Engineer: The site on RteC, a Bacteroides protein, is mostly helical, with acidic and basic side chains scattered among exposed hydrophobic ones. How does an antibody Fv cover the greasy parts while accommodating the charges? Here are the sequences.

Target: MNNTIIIAQRAYDCTSVSVNNISRACKEIQEFFLHCNNITELCNSMDTPTICNVLSLLLAGNLSLVKDLSLGKRTELEDAFQILLSDILLNAKKCGIMAQRIGEMTARAKK

Starting Fv, heavy chain (HC) and light chain (LC): VH: QVQLVESGAEVKKPGSSVKVSCKASGGSLNLHYISWVRQAPGRGLEWMGRFLPIYGTANYAQNFPGRVTITADKSTSTVYMELRSLTSDDTAVYYCAREGKGVGFDVWGQGTMVTVSS VL: AIRMTQSPSTLSASVGDRVTITCRASQTISRWLAWYQQKPGKAPKLLIYDADSLQSGVPSRFSGSGSGTEFTLTISSLQPDDFATYYCQQIDNSGLTTFGQGTRLEIK

In silico complex, binder last:
Amino acid sequence: MNNTIIIAQRAYDCTSVSVNNISRACKEIQEFFLHCNNITELCNSMDTPTICNVLSLLLAGNLSLVKDLSLGKRTELEDAFQILLSDILLNAKKCGIMAQRIGEMTARAKK
Amino acid sequence: QVQLVESGAEVKKPGSSVKVSCKASGGSLNLHYISWVRQAPGRGLEWMGRFLPIYGTANYAQNFPGRVTITADKSTSTVYMELRSLTSDDTAVYYCAREGKGVGFDVWGQGTMVTVSS
Amino acid sequence: AIRMTQSPSTLSASVGDRVTITCRASQTISRWLAWYQQKPGKAPKLLIYDADSLQSGVPSRFSGSGSGTEFTLTISSLQPDDFATYYCQQIDNSGLTTFGQGTRLEIK
Repeated sequence: MNNTIIIAQRAYDCTSVSVNNISRACKEIQEFFLHCNNITELCNSMDTPTICNVLSLLLAGNLSLVKDLSLGKRTELEDAFQILLSDILLNAKKCGIMAQRIGEMTARAKK
Repeated sequence: QVQLVESGAEVKKPGSSVKVSCKASGGSLNLHYISWVRQAPGRGLEWMGRFLPIYGTANYAQNFPGRVTITADKSTSTVYMELRSLTSDDTAVYYCAREGKGVGFDVWGQGTMVTVSS
Repeated sequence: AIRMTQSPSTLSASVGDRVTITCRASQTISRWLAWYQQKPGKAPKLLIYDADSLQSGVPSRFSGSGSGTEFTLTISSLQPDDFATYYCQQIDNSGLTTFGQGTRLEIK
């Protein structure tokens, strides 16, 4: 299993993208995501600077990585985007189930 | 393929406003930034701003402070650019353009000539 | 705002010549640059995106190169159809866009 992405010969560890980083990135892509059938179509609707912004938000929670990421070729950025977004979708399903259960338990405890 | 068709030429007096439309055929504009770019006769290209219909968000060039508004009607795949407080310096061809997947505008409208004369 | 400066402003060349047009950015823009061709009375046509990627349908005699602050458009063997004005363009990560002032290519 590879939890590393390579862009412009630089390695980025994507093993544990935080929930806050996911939330920030989702604000930039959620409307695209709702109107796209798959990650490839979503990627194709965004320009290269936008992909760099989203990747930086996912990896660092801010735009600090954009300068380094922008050295990458479009194909590298697309590949990284698909890897990270696929992992986020899997993790979001897990978090959604857990959040629903916690909410139910909290509601019962209040009364 | 996607084509962008702009509204017809306009003649305006100084101080008035103009609103140019840009309609897509053969596809939707909703997922793309749509930019407006103008070109005065014999001059270069000048970016005015962009709008992303799906988010309703815009970015504007600083050299048009408060004078440009870009909007869209998602149901008709039409984007509009309104330029207010016209002067003769605003006489130009106005293009709409779709932002492609890379850095660059891959589809352009045919251009709308706006003439401002006193 | 990022300033884009093209050189030369006007270039005269003969059919078959190798032509080079340069675009310089006032600060690094990485690979975020496009090249356009515009003929009189027509909208611009995208030639190159992301500094060096050829747009679909554009003849292979056109190529782009560069990264950072200096970028080059090359036409390897000038054809009569290549008489036009050429523009470079950058887009930053906030979406703000700047065009170069243009280079008029005259066939002589």

Analyst: Every structure and every effect on binding here is computed, and none is measured. Numbering runs sequentially along each chain, with no antibody scheme. Binder residues carry HC or LC, and the rest belong to the target.

At the start, HC CDR-H1 and CDR-H2 meet the helix bearing Glu31, Phe32 and His35. CDR-H3 reaches Thr48, Pro49 and Arg74, while the light chain covers Pro49, Cys52 and the stretch from Val66 to Leu71. Each variant is built on the incumbent, the best design so far, and compared with it.

Engineer: What does LC N93Y do, in CDR-L3?

Analyst: It scores above the starting design and becomes the incumbent. LC Asn93 hydrogen-bonds to Asn53 and rests on Val66. Tyrosine gives up those bonds but lies against both Val66 and Lys67, and LC Ser30 picks up Leu71. A broad ring probably suits the nonpolar surface of valine and the lysine stem better than a small amide.

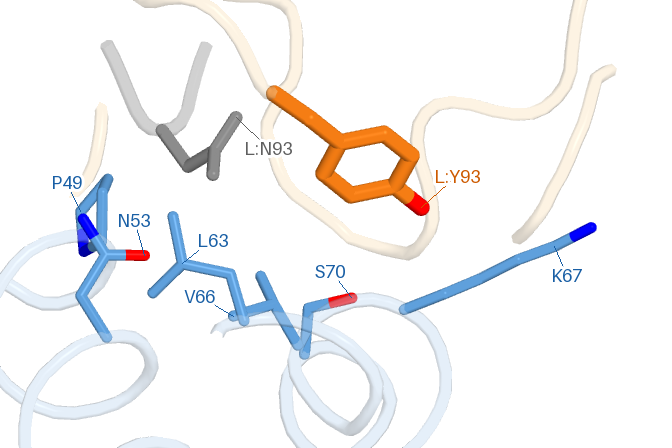
LC N93Y near target Asn53, Val66 and Lys67, with the old side chain gray, the new one orange and target residues blue. Throughout, dashed lines are the polar contacts of just the one model drawn; the text goes by what most predictions agree on, which may be fewer bonds.

Engineer: And LC Y93D at the same position?

Analyst: That is expected to reduce affinity. Aspartate keeps no steady contact where the ring covered Val66 and Lys67, and LC Ser30 loses its hydrogen bond to Ser70 and its contact with Leu71. An acid might seem a natural partner for Lys67, but no salt bridge appears.

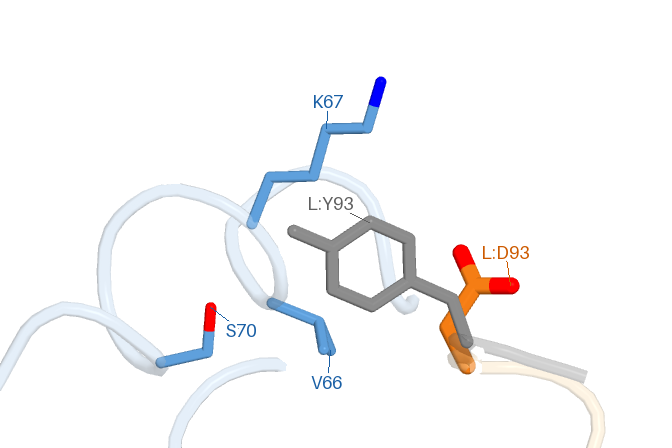
LC Y93D beside target Val66, Lys67 and Ser70.

Engineer: What about HC I54R/Y55L together with LC I91L?

Analyst: The variant scores far below the incumbent, and its placement on the target is uncertain. In the incumbent's CDR-H2, HC Ile54 lies on Glu31 and Phe32, while HC Tyr55 hydrogen-bonds to the backbone from Lys27 to Glu31. LC Ile91 only grazes Pro49. Leucine cannot make the tyrosine's side-chain bonds, and arginine brings charge to a hydrophobic contact, but the three changes cannot be separated.

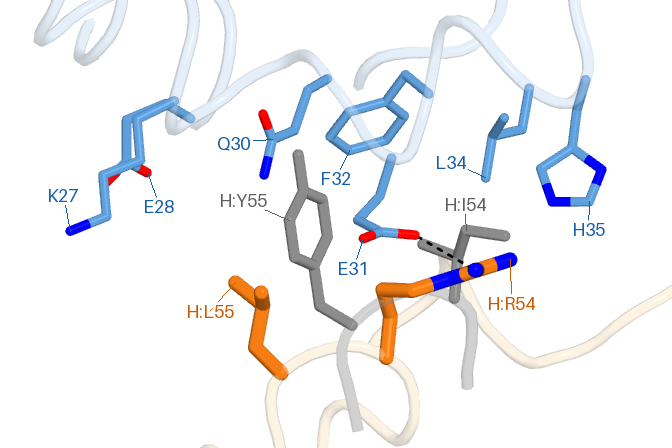
HC I54R/Y55L with target Lys27, Glu28, Glu31, Phe32 and His35.

Engineer: How does HC L31T/Y55H compare?

Analyst: It is expected to be a weaker binder. In CDR-H1, HC Thr31 still meets Phe32 and His35, as leucine did. HC His55 stays against Glu28, Glu31 and Phe32, but its backbone hydrogen bonding narrows to Glu28. LC Ser30 also loses Leu71. Both replacements are smaller, so thinner coverage is a plausible cause, though either could be responsible.

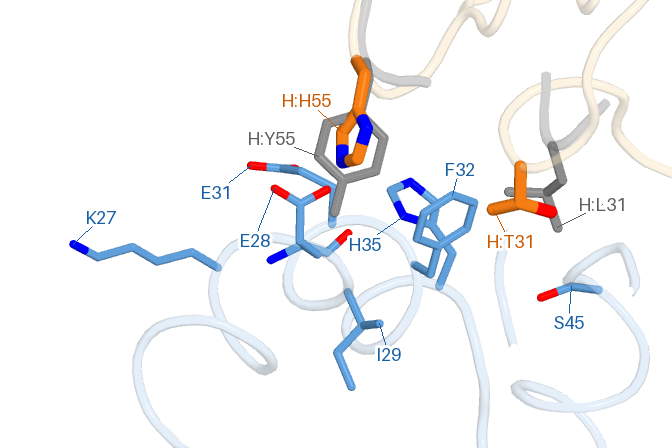
HC L31T/Y55H near target Glu28, Glu31, Phe32 and His35.

Engineer: What happens with LC Y93G?

Analyst: Predicted affinity falls. Without a side chain, the position lets go of Val66 and Lys67. HC Leu31 gains Ser45, but HC Lys101 loses its salt bridge to Glu78 and LC Ser30 slips off Leu71. Together with the aspartate result, this suggests that the ring itself contributes, so LC Tyr93 stays.

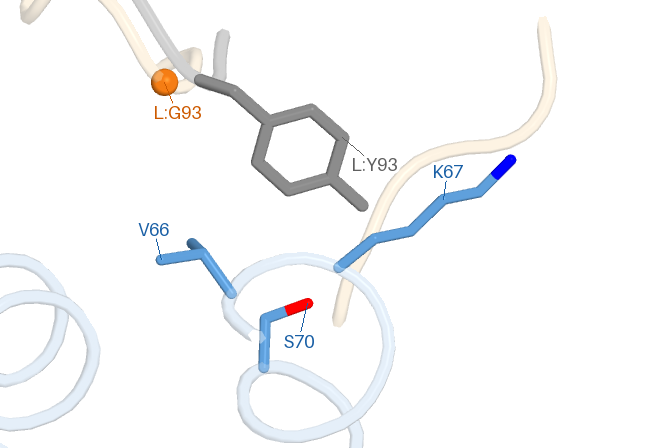
LC Y93G with target Val66, Lys67 and Ser70.

Engineer: And LC D50G, in CDR-L2?

Analyst: It scores far below the incumbent, with no dependable binding arrangement. LC Asp50 hydrogen-bonds to Thr48, which glycine has no side chain to do. The size of the drop suggests an important polar anchor, although glycine may also loosen the loop.

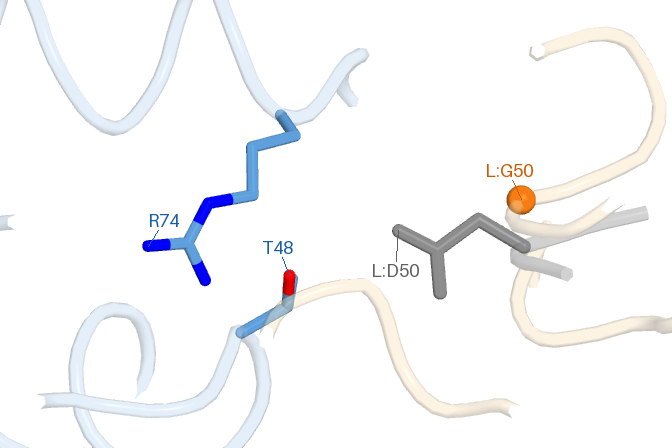
LC D50G near target Thr48 and Arg74.

Engineer: What does HC Y55K do?

Analyst: It is expected to enhance affinity, and it becomes the incumbent. Lysine keeps a hydrogen bond to the Glu28 backbone, lies along Glu31 and adds a salt bridge to it. The tyrosine's other backbone bonds and its packing on Glu28 and Phe32 disappear, as do LC Ser30's hydrogen bond to Ser70 and contact with Leu71. A flexible cation on this acidic stretch apparently outweighs those losses.

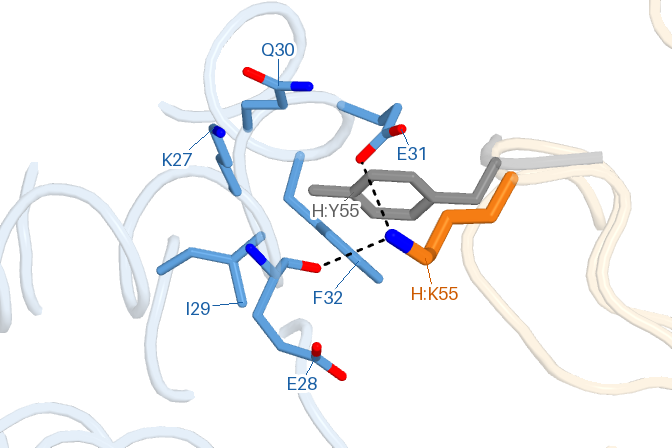
HC Y55K beside target Lys27, Glu28, Glu31 and Phe32.

Engineer: How about HC G102R/V103L with LC R31M?

Analyst: This combination scores below the incumbent. In CDR-H3, HC Arg102 forms a salt bridge with Glu78 but sits against the like-charged Arg74. HC Lys101 loses its bridge to Glu78 and its packing on Arg74, shifting toward Ser45 and Asp47. HC Leu103 covers Pro49 as valine did. LC Met31 only brushes Leu71, where arginine packed, and LC Trp32 loses Val66. The new bridge thus replaces an existing one, and no single change can be blamed.

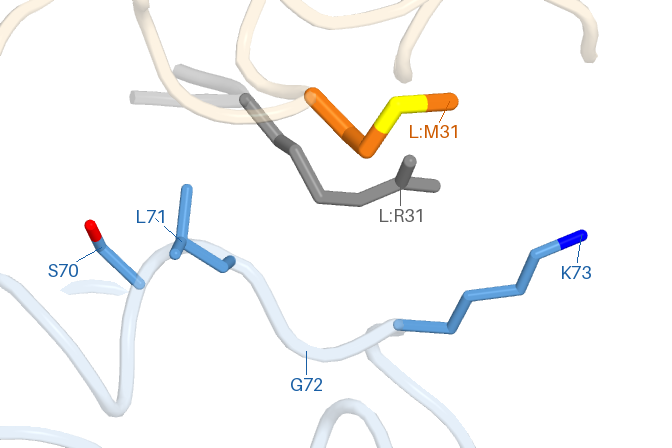
LC R31M with target Ser70, Leu71, Gly72 and Lys73.

Engineer: What about HC L52I, in CDR-H2?

Analyst: A much weaker binder is expected, and the complex cannot be modelled with confidence. HC Leu52 has only marginal contact with Phe32, so the contacts do not explain this. Isoleucine branches closer to the backbone and might disturb the loop's shape.

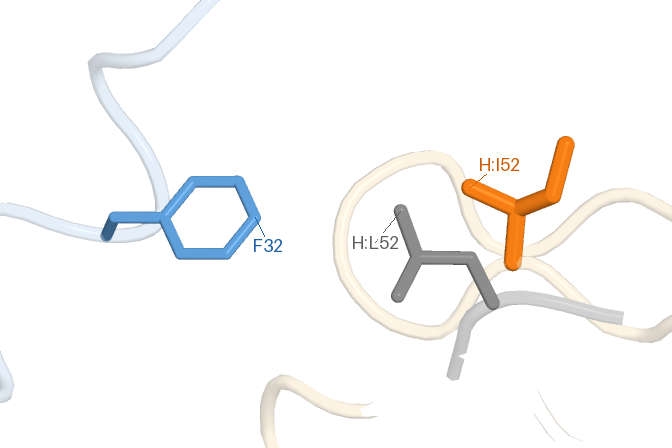
HC L52I laid onto the earlier design's pose, near target Phe32.

Engineer: And HC Y33D/G102L with LC Y93T?

Analyst: It lands far below the incumbent, without a reliable docking position. HC Tyr33 skims Asp47, so aspartate could put two acids together. Leucine adds bulk where HC Gly102 lies near Thr48 and Arg74. Threonine removes the LC Tyr93 ring, which now hydrogen-bonds to Ser70 as well as covering Val66 and Lys67. Any of these could contribute.

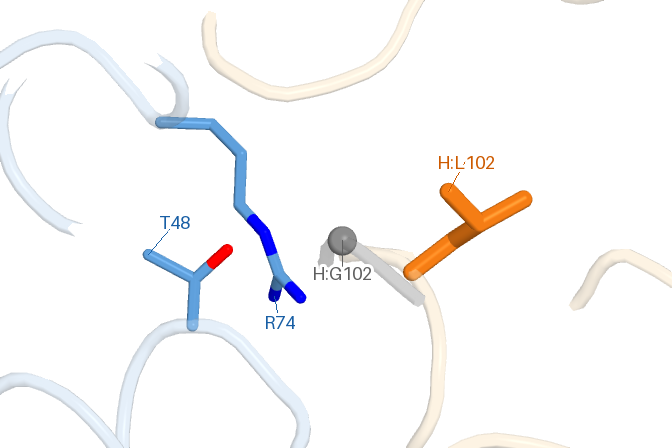
HC G102L laid onto the earlier design's pose, with target Thr48 and Arg74.

Engineer: What comes of HC K55F/G100F with LC W32Y?

Analyst: Predicted affinity drops sharply, and no trustworthy arrangement emerges. Phenylalanine cannot make HC Lys55's salt bridge to Glu31, and a second ring replaces the tiny HC Gly100 near Asp47. In CDR-L1, tyrosine replaces the larger LC Trp32, which covers Pro49, Cys52, Val66 and Ser70. The result judges only the combination.

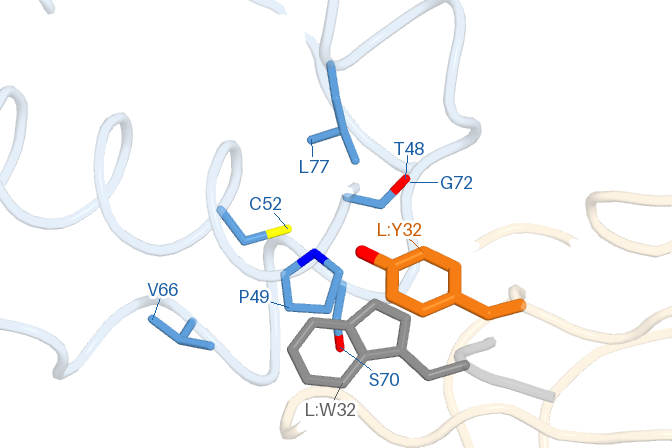
LC W32Y among target Pro49, Cys52, Val66 and Ser70.

Engineer: How does HC E99A with LC Y93P fare?

Analyst: The pair scores below the incumbent. Alanine removes the like-charge pairing of HC Glu99 with Asp47, along with most of that contact. LC Pro93 just reaches Val66 and loses Lys67 and the Ser70 hydrogen bond. New contacts from HC Lys55 to the Lys27 backbone and from LC Arg31 to Gly72 do not compensate. Losing the ring fits the earlier results, but the alanine's own effect is unknown.

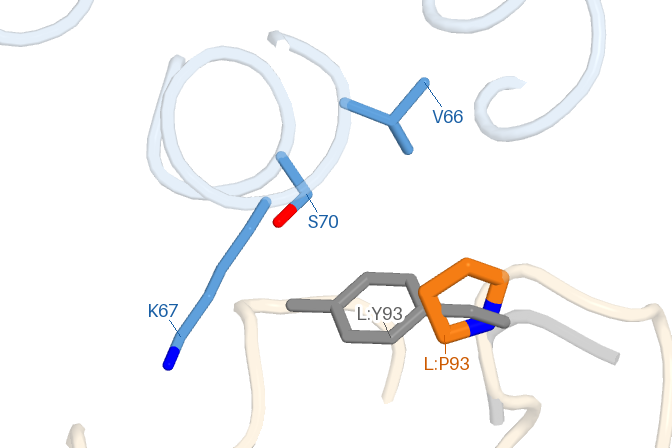
LC Y93P near target Val66, Lys67 and Ser70.

Engineer: What about HC L31D?

Analyst: It is expected to reduce affinity greatly, and the binding geometry becomes uncertain. HC Leu31 sits against Phe32, His35 and Ser45. Aspartate is probably a poor fit because covering the Phe32 ring would cost its carboxylate some hydration. Threonine, which is uncharged, kept the Phe32 and His35 contacts, though that variant also scored lower.

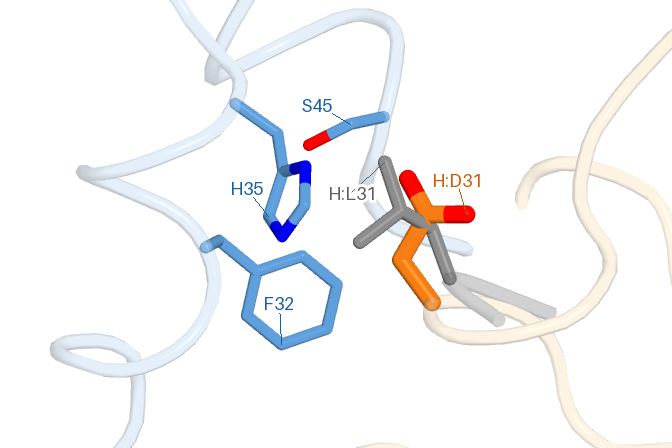
HC L31D laid onto the earlier design's pose, beside target Phe32, His35 and Ser45.

Engineer: And HC G100A, in CDR-H3?

Analyst: The expectation is a weaker binder. Alanine, like glycine, hardly meets Asp47. The differences lie elsewhere: LC Trp32 gains Thr48 but loses Val66, and LC Tyr93 loses its bond to Ser70. The added methyl may alter the loop and nudge the light chain's fit.

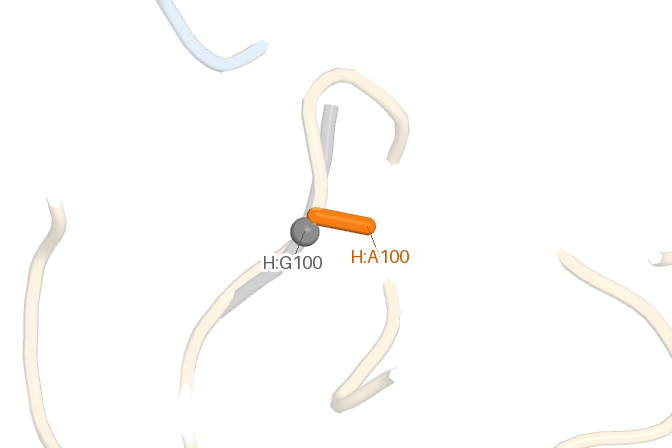
HC G100A, with no target residue close enough to be drawn.

Engineer: What does LC D52Y do, in CDR-L2?

Analyst: It scores about level with the incumbent, which stays. LC Asp52 only grazes Lys73, and tyrosine finds no lasting partner. LC Asp50 loses its Thr48 bond, while HC Lys101 gains Asn44 and a backbone bond to Thr48, and HC Lys55 reaches the Lys27 backbone. These shifts may cancel. They also suggest that one lost hydrogen bond does not fully explain LC D50G.

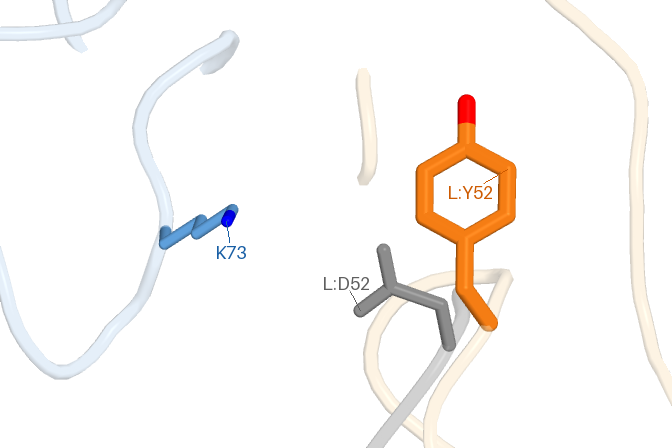
LC D52Y near target Lys73.

Engineer: How about LC S30A/W32Y/T97I?

Analyst: This variant is expected to be a stronger binder, and all three changes carry forward. LC Ala30 lies on Leu71 as well as Ser70. LC Tyr32 retains Pro49, Cys52 and Ser70 but gives up Val66. Position 97 has no steady target contact as either residue. LC Arg31 gains Gly72, and LC Tyr93 now packs on Ser70. Smaller CDR-L1 side chains may let the loop settle better, though no change is isolated. LC W32Y is evidently tolerable in this company, unlike in its earlier combination.

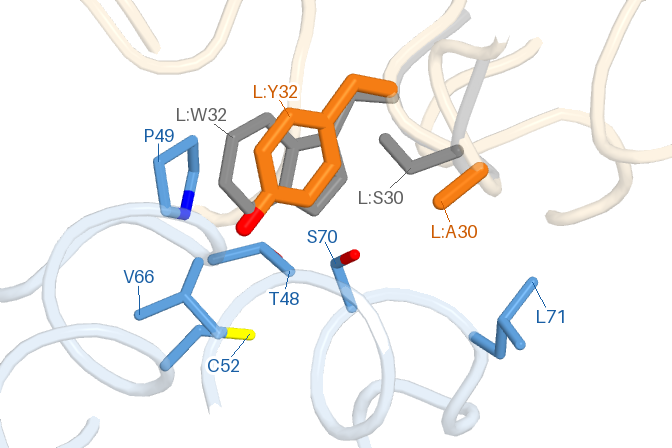
LC S30A/W32Y with target Pro49, Cys52, Val66, Ser70 and Leu71.

Engineer: And HC E99S with LC A30G?

Analyst: It scores above the incumbent and replaces it. HC Ser99 makes no steady contact, ending the close approach of HC Glu99 to Asp47. LC Gly30 only brushes Ser70 and Leu71, but its neighbor LC Arg31 trades Gly72 for hydrogen bonds to the backbones of both residues. Charge relief and a more adaptable CDR-L1 are both plausible, and the pair shares the credit.

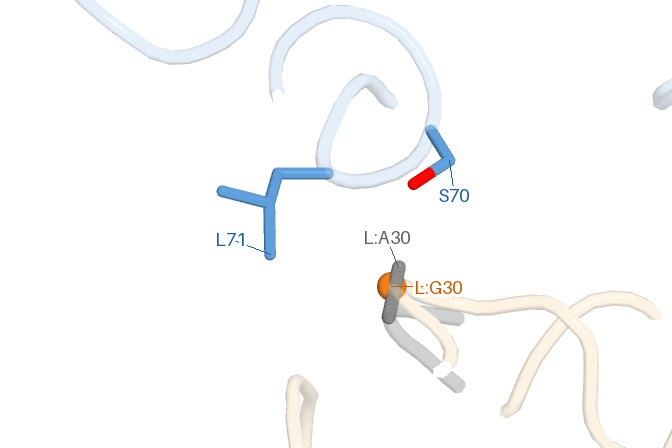
LC A30G beside target Ser70 and Leu71.

Engineer: Which design is best overall?

Analyst: That last variant, which scores far above the start and has a confidently predicted interface. It carries HC Y55K/E99S and LC S30G/W32Y/N93Y/T97I.

Final sequence: VH: QVQLVESGAEVKKPGSSVKVSCKASGGSLNLHYISWVRQAPGRGLEWMGRFLPIKGTANYAQNFPGRVTITADKSTSTVYMELRSLTSDDTAVYYCARSGKGVGFDVWGQGTMVTVSS VL: AIRMTQSPSTLSASVGDRVTITCRASQTIGRYLAWYQQKPGKAPKLLIYDADSLQSGVPSRFSGSGSGTEFTLTISSLQPDDFATYYCQQIDYSGLITFGQGTRLEIK

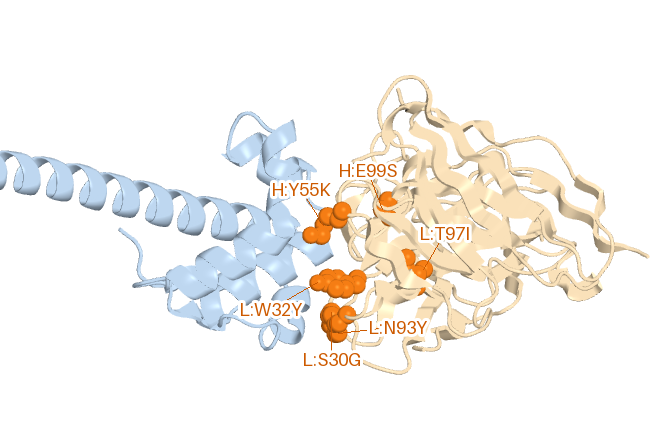
The final complex, with the target pale blue, the binder pale orange and side chains that differ from the start as orange spheres.

Engineer: So what does this target want from a binder?

Analyst: The predictions favor hydrophobic side chains at HC Leu31 and HC Ile54 over Phe32 and His35, with a cation, HC Lys55, paired with Glu31. In the middle, HC Lys101 meets Thr48 and Arg74, HC Val103 covers Pro49, and LC Asp50 hydrogen-bonds to Thr48. The light chain supplies two aromatic rings: LC Tyr93 on Val66, Lys67 and Ser70, and LC Tyr32 on Pro49, Cys52 and Ser70. LC Arg31 binds the Ser70 and Leu71 backbone despite lying near Lys73. Small, neutral residues at HC 99 and LC 30 are favored as a pair.

The predictions argue against an acid at HC 31, aspartate or glycine at LC 93, and glycine at LC 50. Bulk at HC 102 is suspect, though it appears only in combinations. They also favor keeping HC Leu52 and HC Gly100, where even conservative changes score lower despite how little either residue touches the target.